# Substitutions in a minibinder designed against Cas6

The target was the CRISPR-associated endonuclease Cas6 from Methanosarcinaceae.

Target sequence: MLVDIVIIKLFTVPHFRGNAAQLRGYIATKFNEYELLHQHRADKVLYTYPRVQYKVIENIPMLVAIEEGVNVLQDIYGELNEIKTMNNTYKITSKQIIAEKREFGLAREQNRYEFVTPWFGLNQTNFKNKYLKVSDEERASILRKTITGNLLALSKSLGYYVSEEVKCNTYLRAMPTRFKGETIVTFKGHFNTNFVIPDYQGLGKSVSRGFGTVKLCNL

Starting binder sequence: MKKEEYKVILTLGPEFLKYSKEFQKEIFKAVVDAAKDNNIKRKGGKPSEPEIIKVGDRKFIVKIVFY

Predicted starting complex, target first:
Amino acid sequence: MLVDIVIIKLFTVPHFRGNAAQLRGYIATKFNEYELLHQHRADKVLYTYPRVQYKVIENIPMLVAIEEGVNVLQDIYGELNEIKTMNNTYKITSKQIIAEKREFGLAREQNRYEFVTPWFGLNQTNFKNKYLKVSDEERASILRKTITGNLLALSKSLGYYVSEEVKCNTYLRAMPTRFKGETIVTFKGHFNTNFVIPDYQGLGKSVSRGFGTVKLCNL
Amino acid sequence: MKKEEYKVILTLGPEFLKYSKEFQKEIFKAVVDAAKDNNIKRKGGKPSEPEIIKVGDRKFIVKIVFY
């Protein structure tokens, strides 16, 4: 299926030193009327693929929108003048708009993706009580199934029917990552799949906060 | 319907950020609309860097060439 994607790169003075969660905190609070910026429903938190995602890649803060999230970025673009964190104010001196119509879905060939930000694929309970207690072969199977599940959930959220088996092979290592004052387990490395994923889309948990961001390895 | 992938890139430097938020919103819309335009006719062509052309007081167009 073809999907609409917009990336806004924000260039600041001084050079941005915050993280994606701090970027989200400022933007979602400043523009609190936009539900897609929060990833919350009024009555409860639900698992929906975020239409707006916040990234910091190579110290460049970015807003990434897919489909209906593009309209939200259009509404707020002219009011993106600064980013404030608890400790710093960053003046936005340049903005880059990257607008795309991209293919999403099953592919005939295997595509190789890198996680350019840590992938939050497993909750701590499943990591501690299942992942750590099994063989290396079973660990790889858990990760393949989890990424496949992430792609199926994303597909369902976009209304894309997955008509064939999603295949996945992983080359990942676990790494500790600080998140919301806690240390969580995340994964970095590569995976191959018969699926087209647009660059800078996230997989797994906390995607709106910049986790699990993928990029195609082939140029 | 033909599946086509498009990529349009525009950088607004400091000289353009002095303009109103409405101007900046209109530039955003123009870039996004160009990426959605099914009339892009260039087989294997790439979009150029967008060119902002002033056509009146607070009136601009965005020009994108495909080659």

All structures and outcomes described here were predicted computationally, and none was measured in an experiment.

(1) The starting binder, the first reference, had leucine 12 changed to isoleucine and phenylalanine 28 to leucine. Leu12, in the first strand, had touched target Tyr77, while Phe28, in the second helix, had nestled among target Val6, Ile8, Leu73, Gln74, Tyr77 and Ile97. The pair was predicted to impair binding. The candidate could not be placed reliably on the target; a smaller residue 28 may have underfilled that largely hydrophobic site, although neither substitution was isolated.

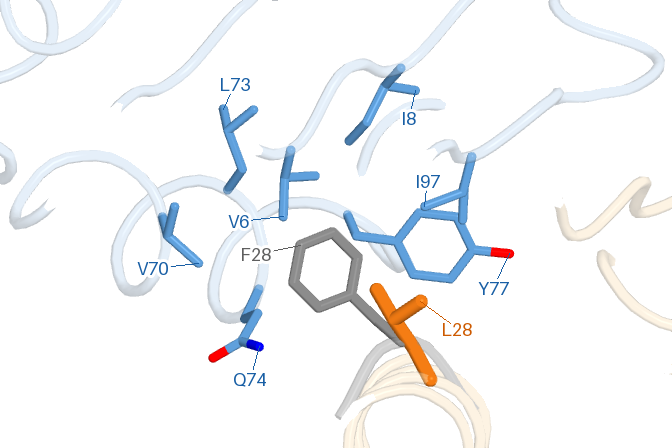
Phenylalanine 28 (gray, old) to leucine (orange, new), with target residues including Val6, Ile8, Tyr77 and Ile97 in blue. Here and below, any dashes link polar atoms that lie close in one sampled model; the discussion ignores those that don't recur across predictions.

(2) Binder lysine 29, which rested against target Gln74 from the second helix, was changed to asparagine. Computed binding went down. No dependable binding mode emerged, possibly because asparagine is poorly suited to a helix.

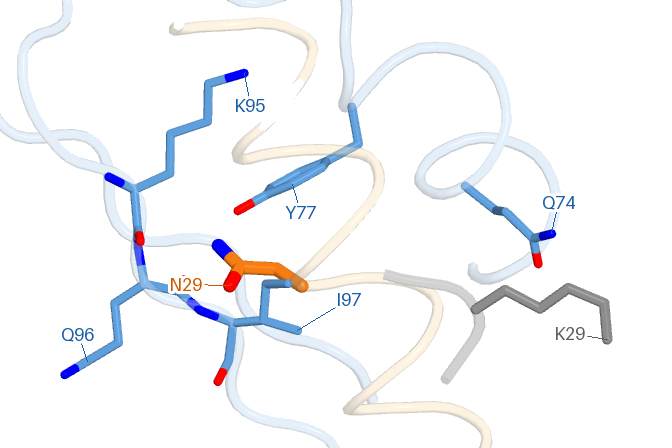
Lysine 29 to asparagine, superimposed on the reference pose, with target Gln74, Tyr77 and Ile97.

(3) In the binder's first strand, lysine 7 was changed to asparagine, removing a side chain that lay against target Ile98 and Glu100. This was predicted to be deleterious. The candidate's position was uncertain, but a short, neutral residue probably could neither cover Ile98 nor complement the negative charge of Glu100.

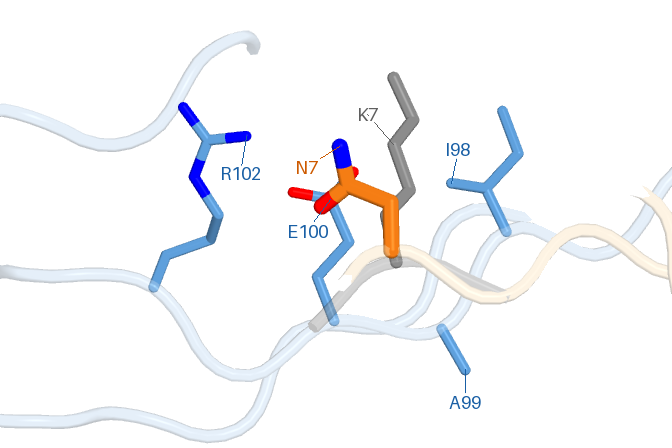
Lysine 7 to asparagine, with target Ile98, Ala99, Glu100 and Arg102.

(4) This candidate combined leucine 10 to isoleucine, leucine 12 to alanine and, in the adjoining loop, glycine 13 to leucine. Through their backbones, Leu10 had hydrogen-bonded to target Ile97 and Leu12 to target Ser94 and Lys95; Gly13 had only grazed target Thr93 and Ser94. The combination was predicted to be neutral and was not kept. Ala12 no longer reached target Tyr77 and several helix contacts disappeared, while binder Tyr6 and Tyr67 gained contacts with target Glu100 and Arg102, respectively. The backbone bonds survived, suggesting that this strand pairing could accommodate different side chains.

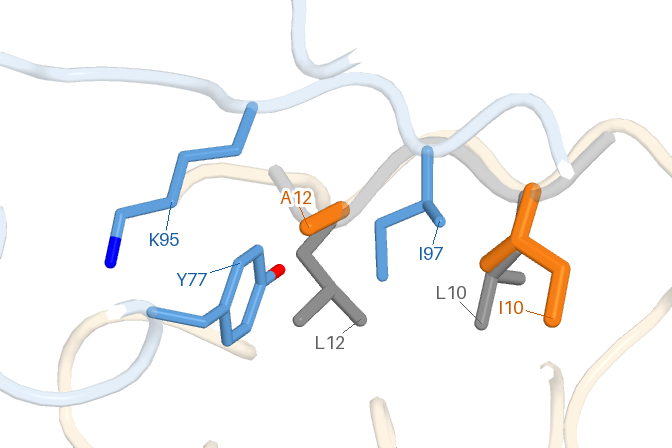
Leucine 12 to alanine and leucine 10 to isoleucine, with target Tyr77, Lys95 and Ile97.

(5) Binder phenylalanine 28, seated against target Val6, Ile8 and their hydrophobic neighbors, was changed to histidine. The substitution was predicted to weaken binding. The resulting complex was poorly defined, and the smaller, more polar ring was probably a poor match for this nonpolar surface.

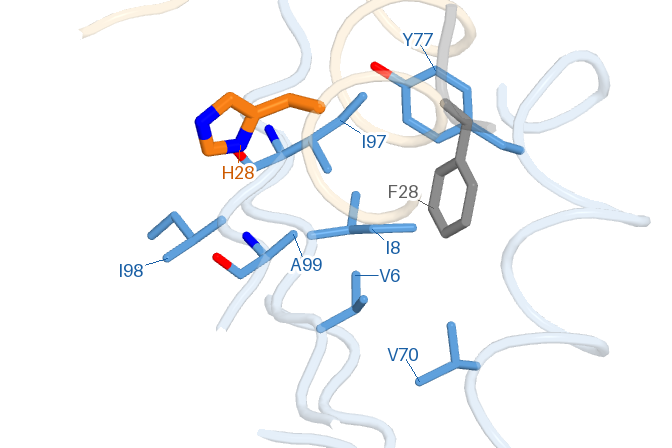
Phenylalanine 28 to histidine, superimposed on the reference pose, with target Val6, Ile8, Tyr77 and Ile97.

(6) Late in the binder's second helix, lysine 36, which touched target Asp4, was changed to asparagine. This was predicted to be beneficial, and the candidate became the reference. Asn36 only brushed target Asp4 and Lys101. Elsewhere, binder Phe28 reached target Val70, but binder Tyr6 lost its packing and backbone bond with target Lys101, so the contacts offered no clear explanation.

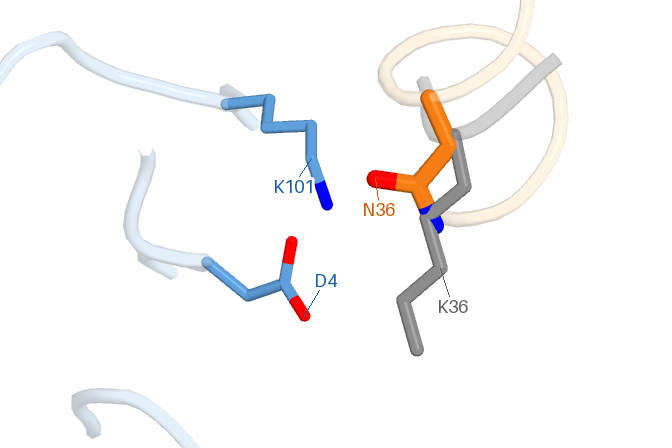
Lysine 36 to asparagine, with target Asp4 and Lys101.

(7) Binder isoleucine 9 was changed to glycine, glutamine 24 to arginine and phenylalanine 28 to tyrosine. Ile9 had contacted target Gln96 and Ile98 from the first strand. In the second helix, Gln24 had touched target Tyr77 and Gly78 and hydrogen-bonded to Lys95, while Phe28 had filled the hydrophobic site. Computed binding went down sharply. No reliable arrangement was found; glycine may have loosened the strand, or the tyrosine hydroxyl may have been costly to bury, but the effects were not separable.

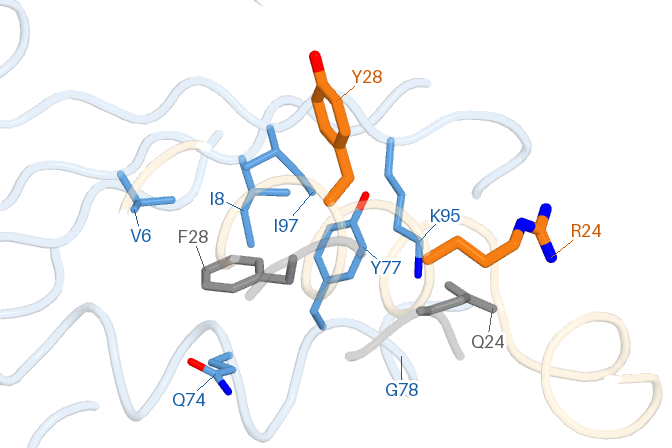
Phenylalanine 28 to tyrosine and glutamine 24 to arginine, superimposed on the reference pose, with target Val6, Ile8, Tyr77 and Lys95.

(8) Leucine 17, which leaned on target Thr93 and Lys95 from the binder's first helix, was changed to phenylalanine. The substitution was predicted to be severely damaging. The binder's placement became uncertain, perhaps because a rigid ring fitted poorly between this helix and the target strand.

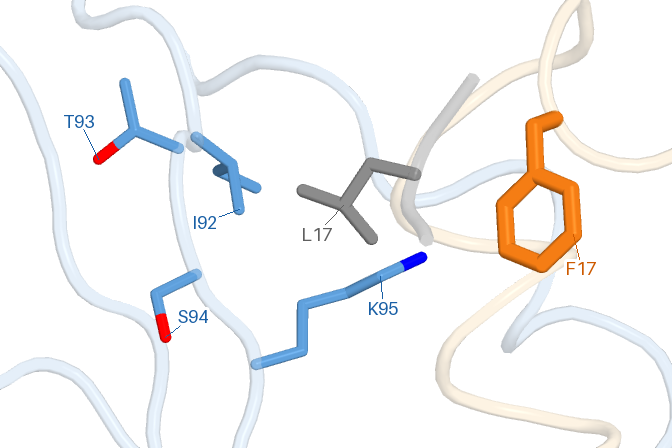
Leucine 17 to phenylalanine, superimposed on the reference pose, with target Ile92 through Lys95.

(9) Where the binder's opening loop joined its first strand, glutamate 5 was changed to aspartate and tyrosine 6 to alanine. Glu5 had formed a salt bridge with target Arg102 and a hydrogen bond to the backbone of target Glu103, close to that residue's negative charge. Tyr6 had scarcely reached target Ala99 and Glu100. The pair was predicted to strengthen binding greatly and was carried forward. Asp5 kept the salt bridge but lost both the hydrogen bond and the like-charge approach. Meanwhile, binder Phe16 settled against target Ile92, Thr93 and Ser94 as binder Pro14 and Leu17 lost contact. Reduced repulsion may have helped, although a contribution from Ala6 could not be excluded.

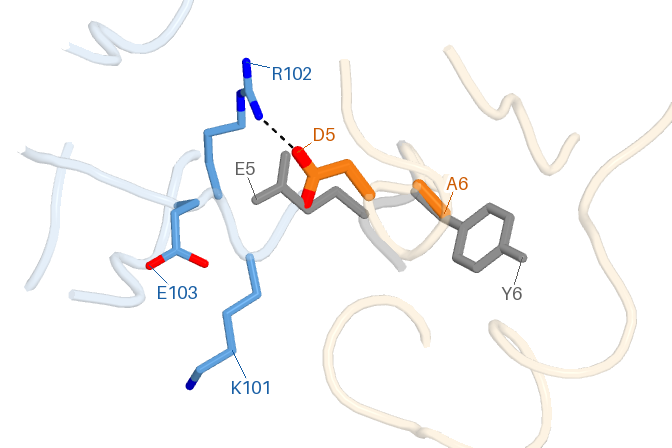
Glutamate 5 to aspartate and tyrosine 6 to alanine, with target Lys101, Arg102 and Glu103.

(10) Binder lysine 3, a loop residue without a persistent target contact, was changed to phenylalanine. A large fall in computed binding followed. Phe3 did not engage the target steadily either, and binder Leu17 replaced Phe16 against the target strand around Thr93. These contacts did not account for the size of the loss.

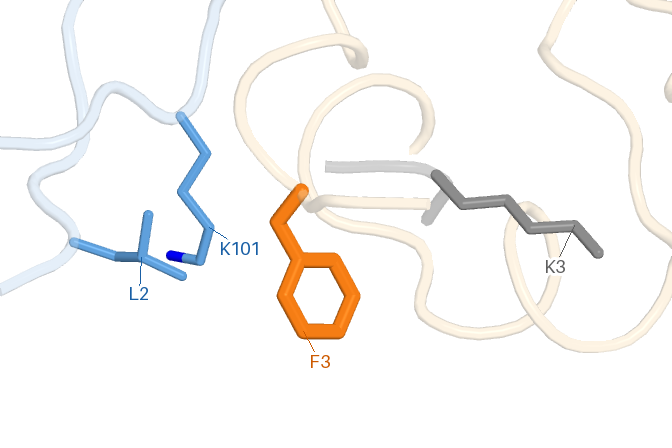
Lysine 3 to phenylalanine, with the earlier binder superimposed on the new pose and target Leu2 and Lys101 shown.

(11) This candidate paired lysine 29 to alanine with asparagine 38 to proline. Lys29 had touched target Gln74, whereas Asn38, in a loop, had no lasting partner on the target. Computed binding went up, and both substitutions entered the reference. Ala29 only skimmed Gln74, binder Tyr67 met target Leu216, and binder Lys21 lost a salt bridge to target Glu79. Together with candidate 2, this suggested that helix stability mattered more at position 29 than contact, though proline might instead have helped by stiffening the loop.

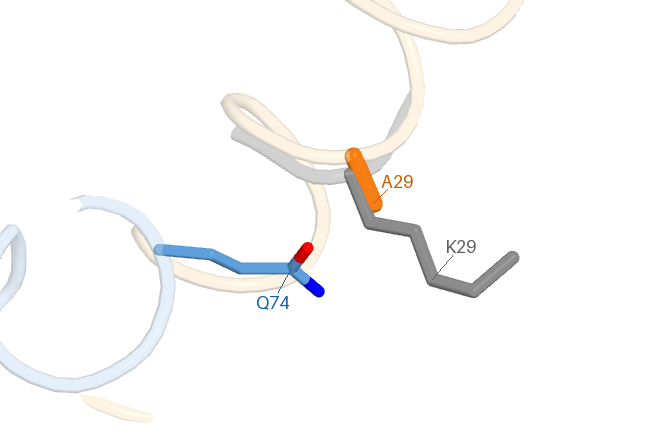
Lysine 29 to alanine, with target Gln74.

(12) Binder valine 8 was changed to asparagine, leucine 12 to tryptophan and lysine 25 to histidine. Val8 had paired its backbone with target Ala99, Leu12 had lain against target Tyr77, and Lys25, in the second helix, had formed a salt bridge with target Asp75. Together they were predicted to be highly deleterious. The complex could not be modelled with confidence; a less stable strand, crowding by tryptophan and loss of the charge pair were all plausible causes.

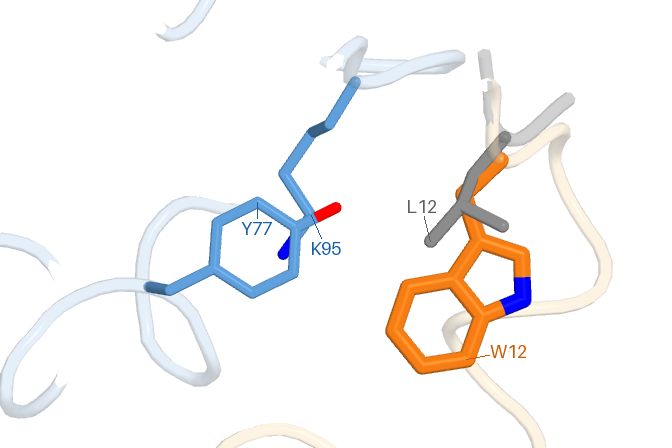
Leucine 12 to tryptophan, with target Tyr77 and Lys95.

(13) Binder leucine 12, beside target Tyr77, was changed to phenylalanine alone. This was predicted to impair binding. Phe12 kept the Tyr77 contact and the backbone bonds to target Ser94 and Lys95, while binder Lys25 stopped packing against target Asp75. The contacts explained little, though the site may have disfavored a bulky, rigid ring.

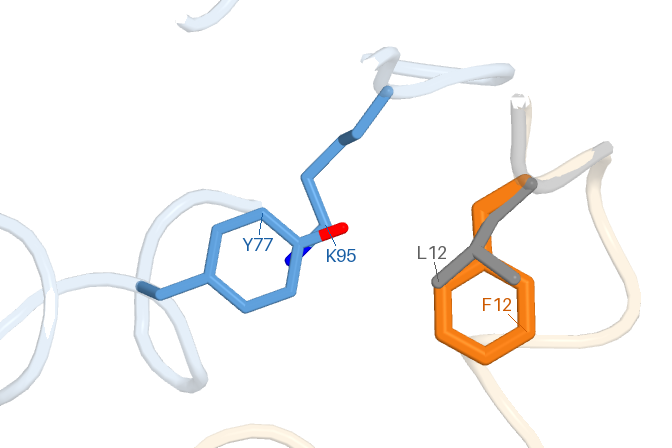
Leucine 12 to phenylalanine, with target Tyr77 and Lys95.

(14) Binder leucine 12 was changed to methionine, phenylalanine 16 to glutamine and glutamate 49 to tyrosine. Leu12 had touched target Tyr77, Phe16 in the first helix had covered target Ile92 through Lys95, and Glu49 in the second strand had made no consistent contact. The set was predicted to be advantageous and was adopted. Met12 preserved leucine's contacts, Gln16 disengaged, and binder Leu17 returned to target Thr93, Ser94 and Lys95. Flexible methionine may have fitted better, but no substitution could be credited alone. Binder Lys25 again lost its packing with target Asp75, making that an unlikely explanation for candidate 13.

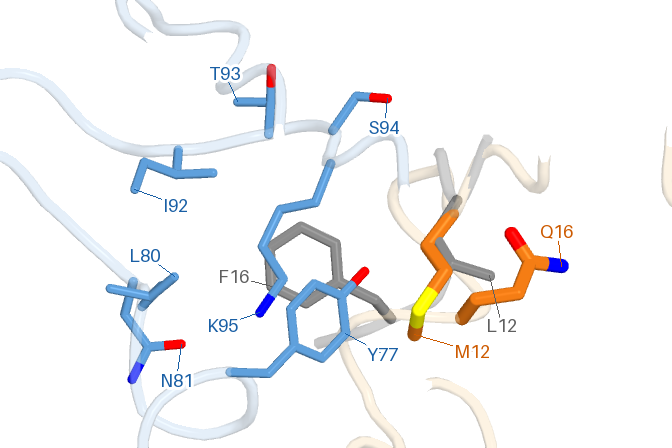
Leucine 12 to methionine and phenylalanine 16 to glutamine, with target Tyr77 and Ile92 through Lys95.

(15) Binder glutamine 24, which touched target Tyr77 and Gly78 and hydrogen-bonded to Lys95, was changed to arginine. The substitution was predicted to be tolerated without benefit, and the reference was retained. Arg24 formed a salt bridge with target Glu79 and hydrogen bonds with Tyr77 and Gly78, gains that may have been offset by losing the Lys95 bond and contacts with target Ser94. By inference, arginine alone was probably not responsible for the loss in candidate 7.

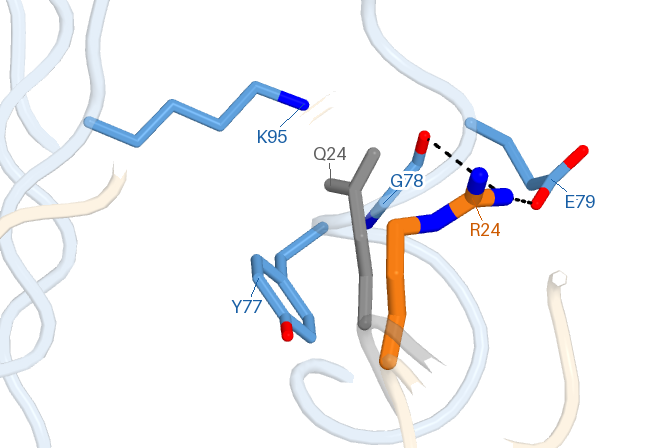
Glutamine 24 to arginine, with target Tyr77, Gly78, Glu79 and Lys95.

(16) Binder leucine 10, backbone-paired with target Ile97, was changed to phenylalanine, and leucine 17, against target Thr93 through Lys95, to arginine. Binding was predicted to weaken. Phe10 kept the backbone bond, but Arg17 gave up leucine's packing and approached the like charge of target Lys91. Binder Asp5 and Tyr67 also lost contacts with target Glu103 and Leu216, respectively. Repulsion and lost packing were plausible causes, although Phe10 may have contributed.

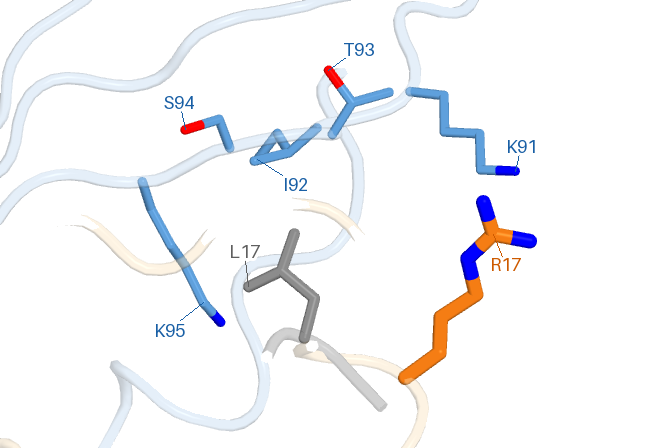
Leucine 17 to arginine, with target Lys91 through Lys95.

The best design was candidate 14, which carried Asp5, Ala6, Met12, Gln16, Ala29, Asn36, Pro38 and Tyr49. Its interface was modelled with confidence, and its predicted binding was far better than that of the starting binder.

Final binder sequence: MKKEDAKVILTMGPEQLKYSKEFQKEIFAAVVDAANDPNIKRKGGKPSYPEIIKVGDRKFIVKIVFY

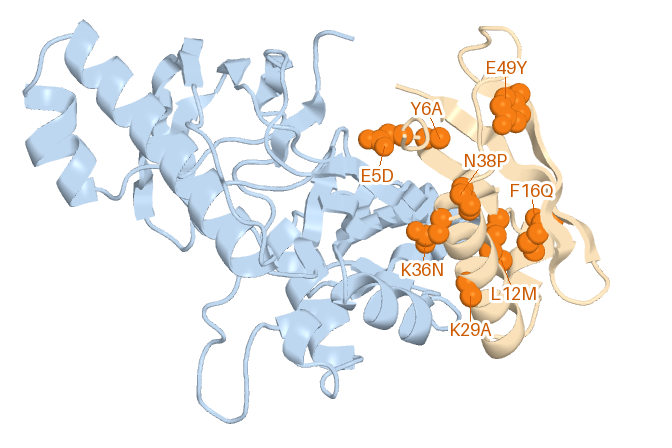
The final complex, with the target in pale blue, the binder in pale orange and side chains differing from the start as orange spheres.

Overall, the predictions favored a binder strand whose backbone paired at positions 8, 10 and 12 with target Ala99, Ile97 and Lys95, beside a helix presenting Phe28 to the hydrophobic site around target Val6, Ile8 and Tyr77. They favored flexible, nonaromatic hydrophobic side chains at binder positions 12 (methionine or leucine) and 17 (leucine). Complementary charges surrounded this core in the final model: binder Asp5 met target Arg102, and binder Lys2, Lys7, Lys21 and Lys25 met target Glu103, Asp199, Glu79 and Asp75, respectively. Position 24 accepted glutamine or arginine, and asparagine was preferred to lysine at 36, where it ultimately hydrogen-bonded to target Asp4 and Lys101.

The predictions disfavored histidine at binder position 28, phenylalanine at 3, 12 or 17, and asparagine at 7 or 29. Leucine or tyrosine at 28, glycine at 9, tryptophan at 12 and a positive charge near target Lys91 also appeared best avoided, although these were seen only alongside other substitutions.